# Fitting a minibinder to a nucleoside 2-deoxyribosyltransferase

The binder covers a surface of helices and loops on nucleoside 2-deoxyribosyltransferase from Chloroflexota, where hydrophobic side chains lie alongside polar and charged ones.

Target sequence: MKIFIAGIMQGSKKGKGIQEQDYRQIIRDAIKINHPDAEIVDPFSLFPNSVEYDDQRAKEVLFAMGAEAGSADVVIAYLPEASMGTALEIIRAYDNGKTIISISPMEENWVIRAVSAKIFPTLDEFCNWIQQAQLQEL

Starting binder, 77 residues: SREELRERLIKLSKLAIKIVEENGAKTDDQKEGLHLLKALLRLAQNGIPSEVMELLVLQFASEEYGVTPEEMFEMIN

Structure prediction before any mutation:
């Protein structure tokens, strides 16, 4: 099973630093507890130090991330606040038949409700659920 | 049909852009939304339309400008 983690990248808030991506590691660790053989695509896990790459390497990394998202079985979308860019990306994944699991406090968001197989208001609730869940049954 | 969805999405996207331009894009969300609405219009014109893309346009108009989906559909007829 291949899982992609989607969410707001550091670049959308200049000067925030890489610490804004801690949610990706939390999600990865929680998945691995109950799904140790899952292949998890995480941009900062696969391509460390991407901010130091030259233009050609950055382009290669972006293509690789796009290919990994398109080949995933499940997309975990982290949406703590509105992002039309991330919403459009999960719409593209949904339209291609991918299973979307969303982590967002925006329980009344029409797009999230339309595309998500499951919605968790908080990261903690997702982590508790994924440690007990069988993703292959979705 | 797909052609009916395409025509509807094009009309809704153009209407949403007009609403933003007439009222002004004042917040960062409205400014970002204007850029993405223009990208959505191009996707509708040249790509495969999606009912969820319609929901995105309708949600933006409702949340940012208070225009209901019913009003949007009436205005494009």
């Amino acid at each position: 099973m291949k899982i992609f983690i989607a969410g707001i990248m550091q670049g959308s808030k200049k000067g925030k630093g890489i610490q804004e991506q801690d949610y990706r590691q939390i999600i990865r660790d929680a998945i691995k507890i109950n799904h140790p053989d899952a292949e998890i695509v995480d941009p900062f896990s696969l391509f460390p130090n991407s901010v130091e790459y030259d233009d050609q390497r950055a382009k290669e990394v972006l293509f690789a991330m796009g290919a990994e998202a398109g080949s995933a079985d499940v997309v975990i979308a982290y949406l703590p606040e509105a992002s039309m860019g991330t919403a459009l990306e999960i719409i593209r994944a949904y339209d291609n038949g991918k299973t979307i699991i969303s982590i967002s406090p925006m329980e009344e968001n029409w797009v999230i409700r339309a595309v998500s197989a499951k919605i968790f208001p908080t990261l903690d609730e997702f982590c508790n659920w994924i440690q007990q869940a069988q993703l292959q049954e979705l | 049909s797909r052609e009916e969805l395409r025509e509807r999405l094009i009309k809704l996207s153009k209407l949403a852009i007009k609403i933003v331009e007439e009222n002004g894009a004042k917040t960062d969300d409205q400014k970002e939304g204007l850029h993405l609405l223009k990208a959505l219009l191009r996707l509708a014109q040249n790509g495969i339309p999606s009912e969820v893309m319609e929901l995105l346009v309708l949600q933006f108009a409702s949340e940012e400008y208070g225009v209901t989906p019913e009003e949007m559909f009436e205005m494009i007829n």

At the start, binder helix 3 supplies most of the contacts, lying against target Met84, Ile91, Trp110 and their neighbors. Nothing here is measured in a lab: every structure is computed, and every outcome is a prediction. Each variant is built on the best design so far, the incumbent, and compared with it. Edits always refer to binder residues.

## 1. S50W+V52I

Problem: The binder's loop residue Ser50 hydrogen-bonds to target Asp95, and its Val52, in helix 3, rests against target Ile91, Tyr94 and Val115. How does S50W+V52I change affinity?

Solution: It probably lowers it, by this prediction, so the starting design stays. The variant cannot be placed reliably on the target, leaving its contacts unknown. Replacing a small hydroxyl with a bulky ring may be costly, but the two edits cannot be separated.

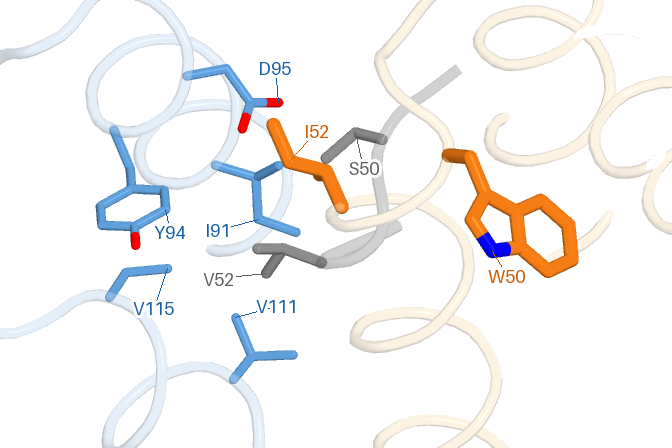
S50W+V52I laid onto the earlier pose near target Ile91, Tyr94, Asp95 and Val115, with old side chains gray, new ones orange and target residues blue. The close-ups each come from a single predicted structure, whose polar contacts are dashed; a bond that most other predictions lack is treated as absent in the text.

## 2. R42E

Problem: Binder Arg42, in helix 2, has no lasting contact with the target. Where does R42E land relative to the incumbent?

Solution: Above it in predicted binding, and R42E is carried forward. Glu42 forms a salt bridge with target Lys59 and leans on target Phe63. Binder Ala39 also reaches that ring. Reversing the charge probably turns repulsion from the lysine into attraction.

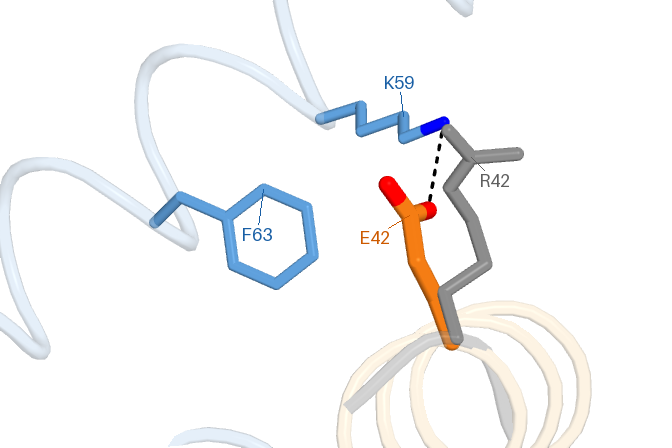
R42E with target Lys59 and Phe63, the old binder laid onto the new pose.

## 3. D29Y+V52P

Problem: Binder Asp29, in helix 2, grazes target Ala82, while binder Val52 sits against target Ile91, Tyr94 and Val115. What is your best estimate: does D29Y+V52P strengthen, weaken or preserve binding?

Solution: It strengthens it, by this computed estimate, and both edits are kept. Tyr29 lies across target Ala82, Ser83 and Met84, and Pro52 retains the valine's partners, though a few contacts elsewhere lapse. The ring may cover the target loop better, and proline may suit the start of helix 3, but neither edit can claim the credit alone.

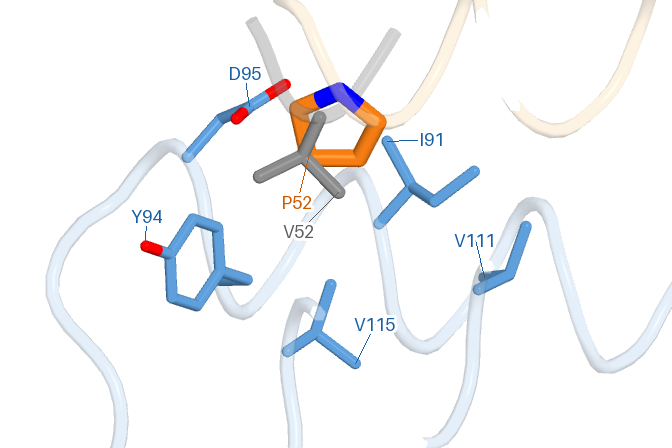
V52P with target Ile91, Tyr94 and Val115.

## 4. G33L+L43W

Problem: In binder helix 2, Gly33 just reaches target Met84, and Leu43 meets target Leu62 and Arg92. True or false: relative to the incumbent, G33L+L43W would favor binding.

Solution: False; it is predicted to disfavor binding strongly. Leu33 presses on target Met84, Trp43 keeps only target Arg92, and binder Tyr29 loses its hold on the target loop. Added bulk may crowd the helix out of position, with either edit to blame.

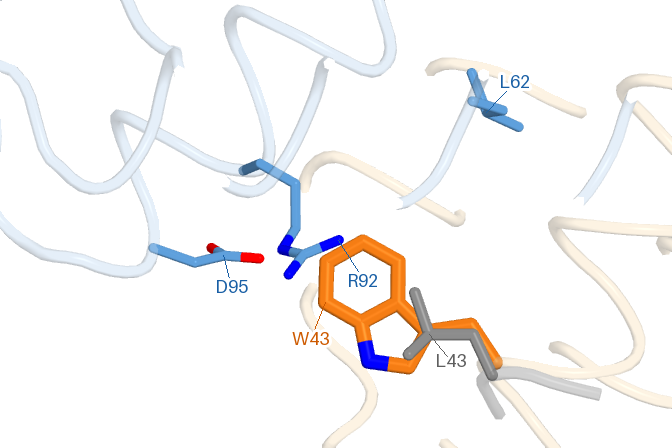
L43W with target Leu62, Arg92 and Asp95.

## 5. E32K+L40K

Problem: On the same binder helix, Glu32 brushes target Tyr53 and Gly85, and Leu40 skims target Leu62 and Leu88. Assess whether E32K+L40K damages binding.

Solution: It does; predicted binding suffers badly. Neither lysine finds a steady partner. Extra positive charge may be unwelcome on a helix facing target Lys59 and Arg92, or a lysine may sit poorly beside the target's leucines.

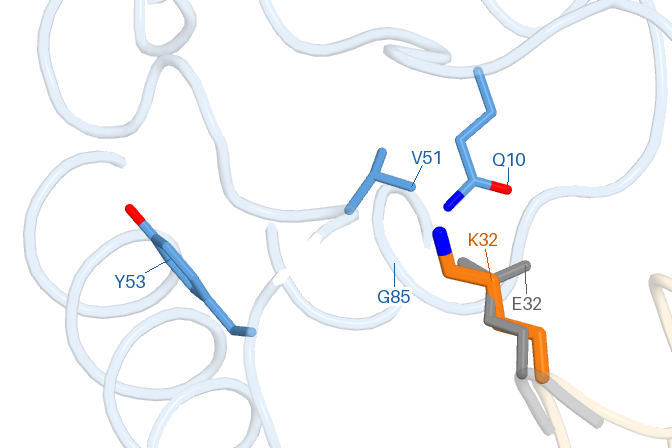
E32K with target Val51, Tyr53 and Gly85.

## 6. L40I

Problem: Binder Leu40 still lies at the fringe of target Leu62 and Leu88. How does L40I change affinity?

Solution: Predicted affinity is about unchanged, and the incumbent stays. Ile40 only grazes target Leu88. Elsewhere, binder His35 and Leu36 gain contacts, while binder Gln59 loses its hydrogen bond to target Asn109. So marginal a position seems to accept either hydrophobic isomer.

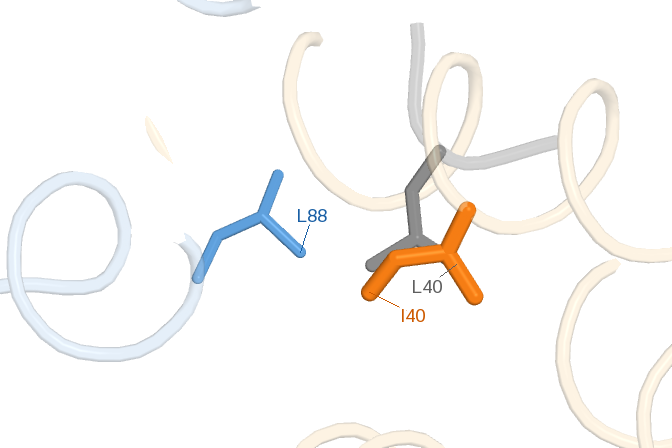
L40I beside target Leu88.

## 7. L58M

Problem: Binder Leu58, in helix 3, makes glancing contact with target Trp110. Where does L58M land relative to the incumbent?

Solution: On par in the prediction, so the edit is not kept. Met58 meets the tryptophan just as lightly. Exchanging one hydrophobic side chain for another here presumably buries little new surface.

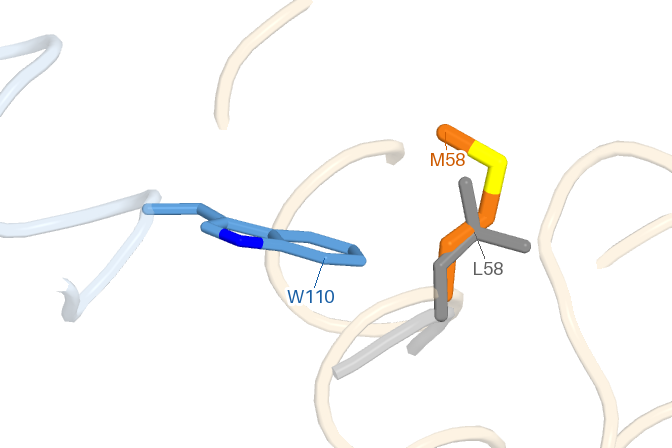
L58M beside target Trp110.

## 8. E42W+L56I

Problem: Binder Glu42 pairs with target Lys59. Binder Leu56, in helix 3, nestles among target Met84, Ala87, Leu88, Ile91 and Val111. Would you estimate that E42W+L56I strengthens, weakens or preserves binding?

Solution: It weakens it greatly, as modelled. Trp42 lies against target Lys59 and Phe63 but cannot form a salt bridge, and Ile56 no longer reaches target Ala87 or Leu88. Both the missing charge pair and the differently branched side chain could contribute.

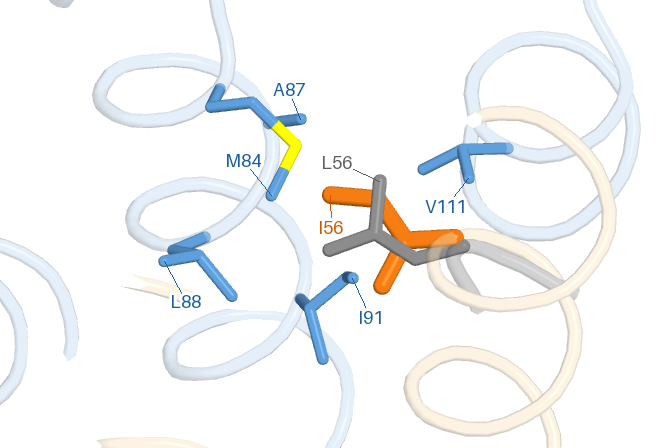
L56I among target Met84, Ala87, Leu88, Ile91 and Val111.

## 9. L36V

Problem: Binder Leu36, in helix 2, rests on target Met84 and Leu88. True or false: relative to the incumbent, L36V would favor binding.

Solution: True, by a large predicted margin, and L36V joins the incumbent. Val36 keeps both partners and adds target Leu62. Binder His35 now meets target Ala58, and binder Ala39 regains target Phe63. The shorter side chain probably lets the helix settle closer, bringing its neighbors into contact.

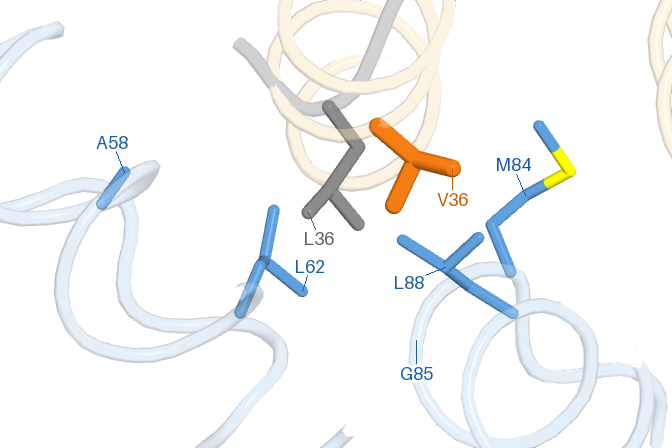
L36V with target Ala58, Leu62, Met84 and Leu88.

## 10. L56Q

Problem: Binder Leu56 now contacts target Met84, Ala87, Ile91 and Val111. Assess whether L56Q damages binding.

Solution: It doesn't; predicted binding is stable, and the incumbent keeps its leucine. Gln56 holds all those partners except Ala87 and hydrogen-bonds to the backbone of target Met84. That bond may offset the cost of placing an amide in hydrophobic surroundings.

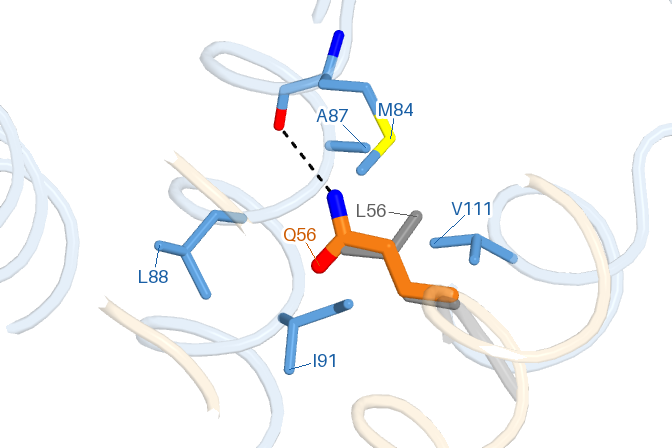
L56Q with target Met84, Ala87, Ile91 and Val111.

## 11. F60L

Problem: Binder Phe60, in helix 3, leans against target Met84. How does F60L change affinity?

Solution: It is expected to leave it much the same, so Phe60 stays. Leu60 contacts the same methionine, which suggests that hydrophobic cover is enough here, with or without an aromatic ring.

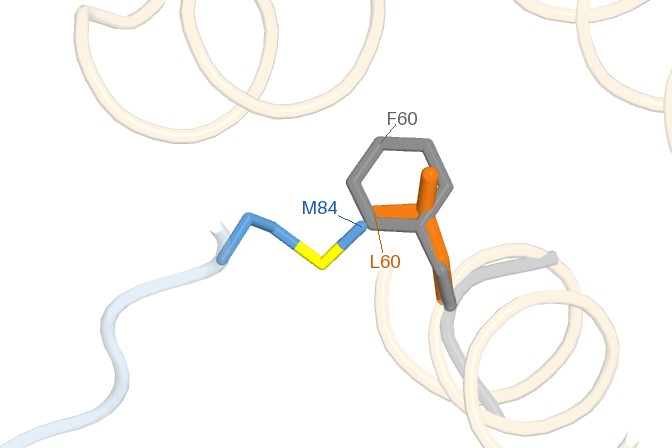
F60L beside target Met84.

## 12. E32Q+V36F

Problem: Binder Glu32 now hydrogen-bonds to target Ser83 and the backbone of target Met84 and Gly85. Binder Val36 fits against target Leu62, Met84 and Leu88. Where does E32Q+V36F land relative to the incumbent?

Solution: Below it in predicted binding. Gln32 gives up those hydrogen bonds and rests on target Tyr53. Phe36 spreads onto target Tyr53, Ala58, Val61 and Gly85 but leaves Leu62, while binder Ala39 and Glu42 part from target Phe63. The ring may prop the helix away despite its wider reach, though the lost bonds could matter as much.

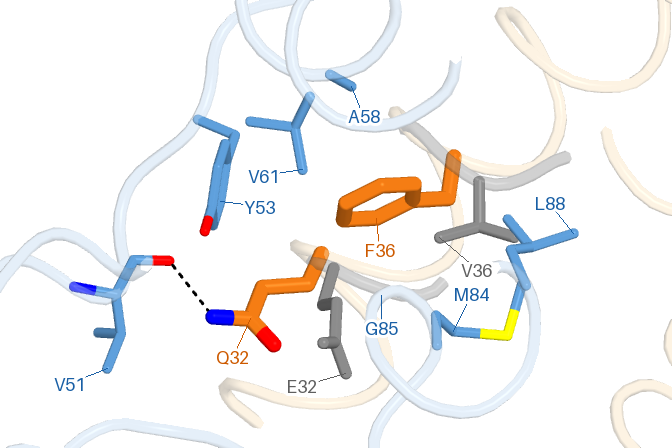
E32Q+V36F with target Tyr53, Ala58, Val61, Met84, Gly85 and Leu88.

## 13. S50H+L58M

Problem: Binder Ser50 hydrogen-bonds to target Asp95, and binder Leu58 grazes target Trp110. By your best estimate, does S50H+L58M strengthen, weaken or preserve binding?

Solution: It weakens it, according to the prediction. His50 finds no steady contact, and Met58 stays at the tryptophan's edge. Since L58M alone makes little difference on an earlier incumbent, losing the serine's hydrogen bond is the likelier cause.

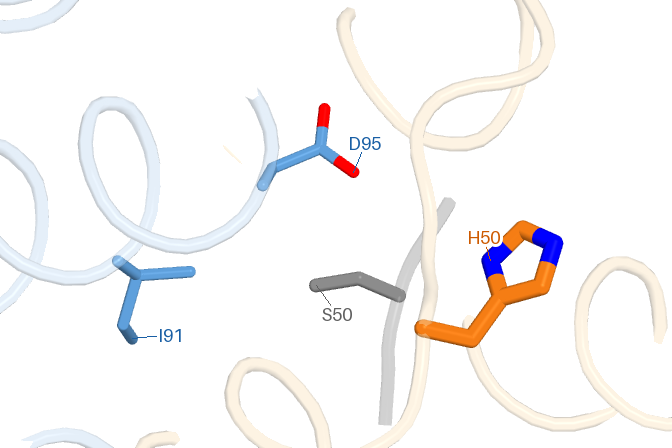
S50H with target Ile91 and Asp95.

## 14. S50M

Problem: Binder Ser50, in the loop before helix 3, still offers its hydroxyl to target Asp95. True or false: relative to the incumbent, S50M would favor binding.

Solution: False; computed binding falls sharply. Met50 touches target Ile91 and Asp95, but the hydrogen bond is gone. Covering a carboxylate with a nonpolar side chain probably costs more than the added packing repays.

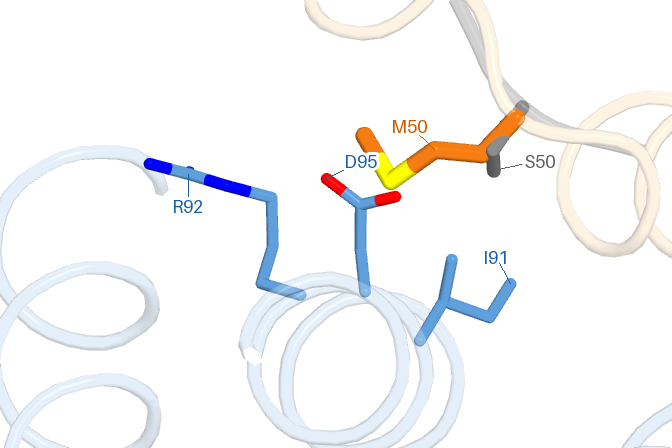
S50M with target Ile91, Arg92 and Asp95.

## 15. D28H+E42Q

Problem: In binder helix 2, Asp28 brushes target Val51, while Glu42 forms its salt bridge with target Lys59 and touches target Phe63. Assess whether D28H+E42Q damages binding.

Solution: It does; modelled binding suffers. Neither His28 nor Gln42 holds on to the target. Glutamine has nearly glutamate's shape without its charge, so the lost salt bridge is a plausible cause, although D28H may share the blame.

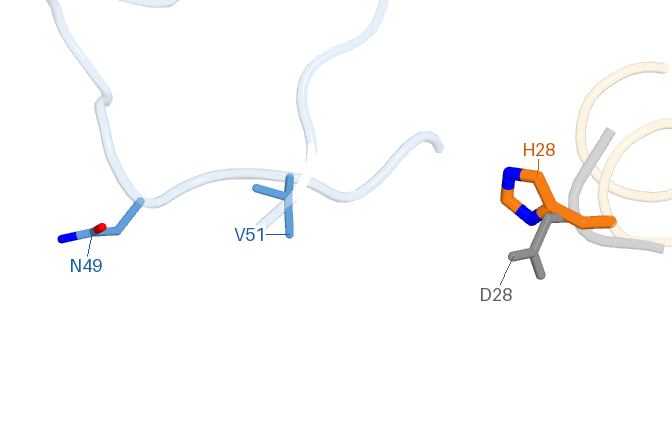
D28H with target Asn49 and Val51.

## 16. G33D+L40R

Problem: Binder Gly33 and Leu40 lightly touch target Met84 and Leu88, respectively. How does G33D+L40R change affinity?

Solution: It is predicted to lower it greatly. No reliable complex emerges, so contacts cannot explain the result. Both edits put charges beside hydrophobic target residues, and position 33 may have little room for a side chain.

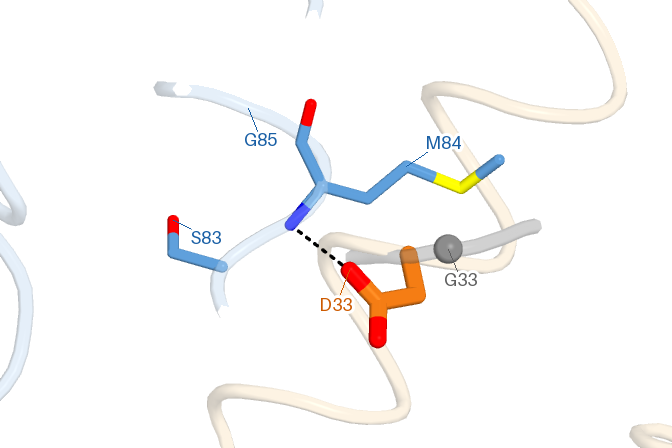
G33D with target Ser83, Met84 and Gly85.

## 17. E32H+A39Q

Problem: In binder helix 2, Glu32 hydrogen-bonds to target Ser83 and the backbone of target Met84 and Gly85, and Ala39 sits against target Phe63. Where does E32H+A39Q land relative to the incumbent?

Solution: Below it, as predicted. His32 keeps only the bond to target Gly85. Gln39 meets target Leu62 in place of Phe63, and binder Val36 loses that leucine. Histidine probably matches the backbone amides less well than a carboxylate does, and glutamine may disturb nearby packing.

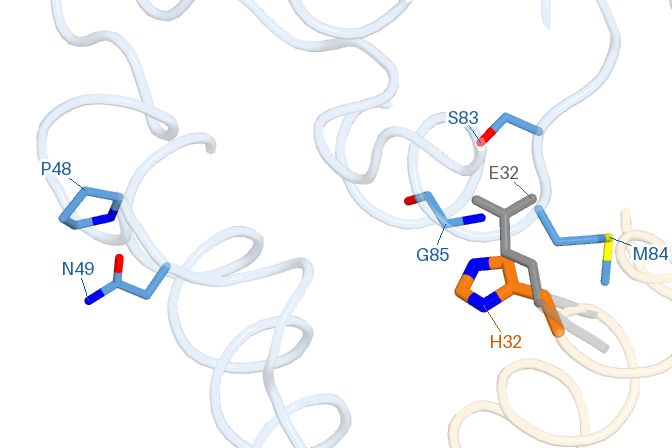
E32H with target Ser83, Met84 and Gly85.

## The resulting design

The best design overall is variant 9, which carries D29Y+L36V+R42E+V52P. It is predicted to bind far better than the start, and its interface is modelled with confidence.

Final binder: SREELRERLIKLSKLAIKIVEENGAKTDYQKEGLHVLKALLELAQNGIPSEPMELLVLQFASEEYGVTPEEMFEMIN

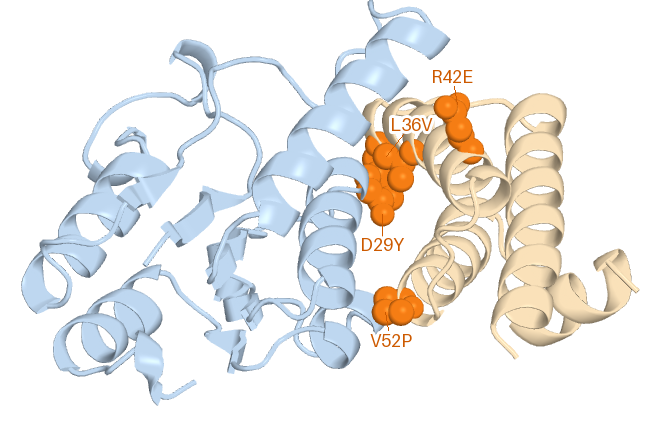
The whole final complex, with the target pale blue, the binder pale orange and the side chains that differ from the start as orange spheres.

## What this target wants from a binder

The predictions favor hydrophobic packing supported by well-placed polar groups. On binder helix 2, the clearest preferences are a compact valine at 36, against target Leu62, Met84 and Leu88, and a glutamate at 42, opposite target Lys59. In the following loop they favor Ser50, a small hydrogen-bond donor for target Asp95. Binder Tyr29 and Glu32 engage the stretch around target Ser83, though their support comes only from paired edits.

On binder helix 3, Pro52, Met53, Leu56 and Phe60 cover the patch around target Ile91 and Met84, while binder Gln59 and, from helix 4, Pro69 meet target Trp110. There is some latitude: glutamine at 56 and leucine at 60 are tolerated, as are similar hydrophobic side chains at the peripheral positions 40 and 58.

The predictions argue against larger replacements for binder Ser50. Less certainly, because the edits come in pairs, they also discourage removing the carboxylates at 32 and 42, adding charge at 33 or 40, and adding bulk at 33, 36, 39 or 43, where helix 2 appears to need a close fit.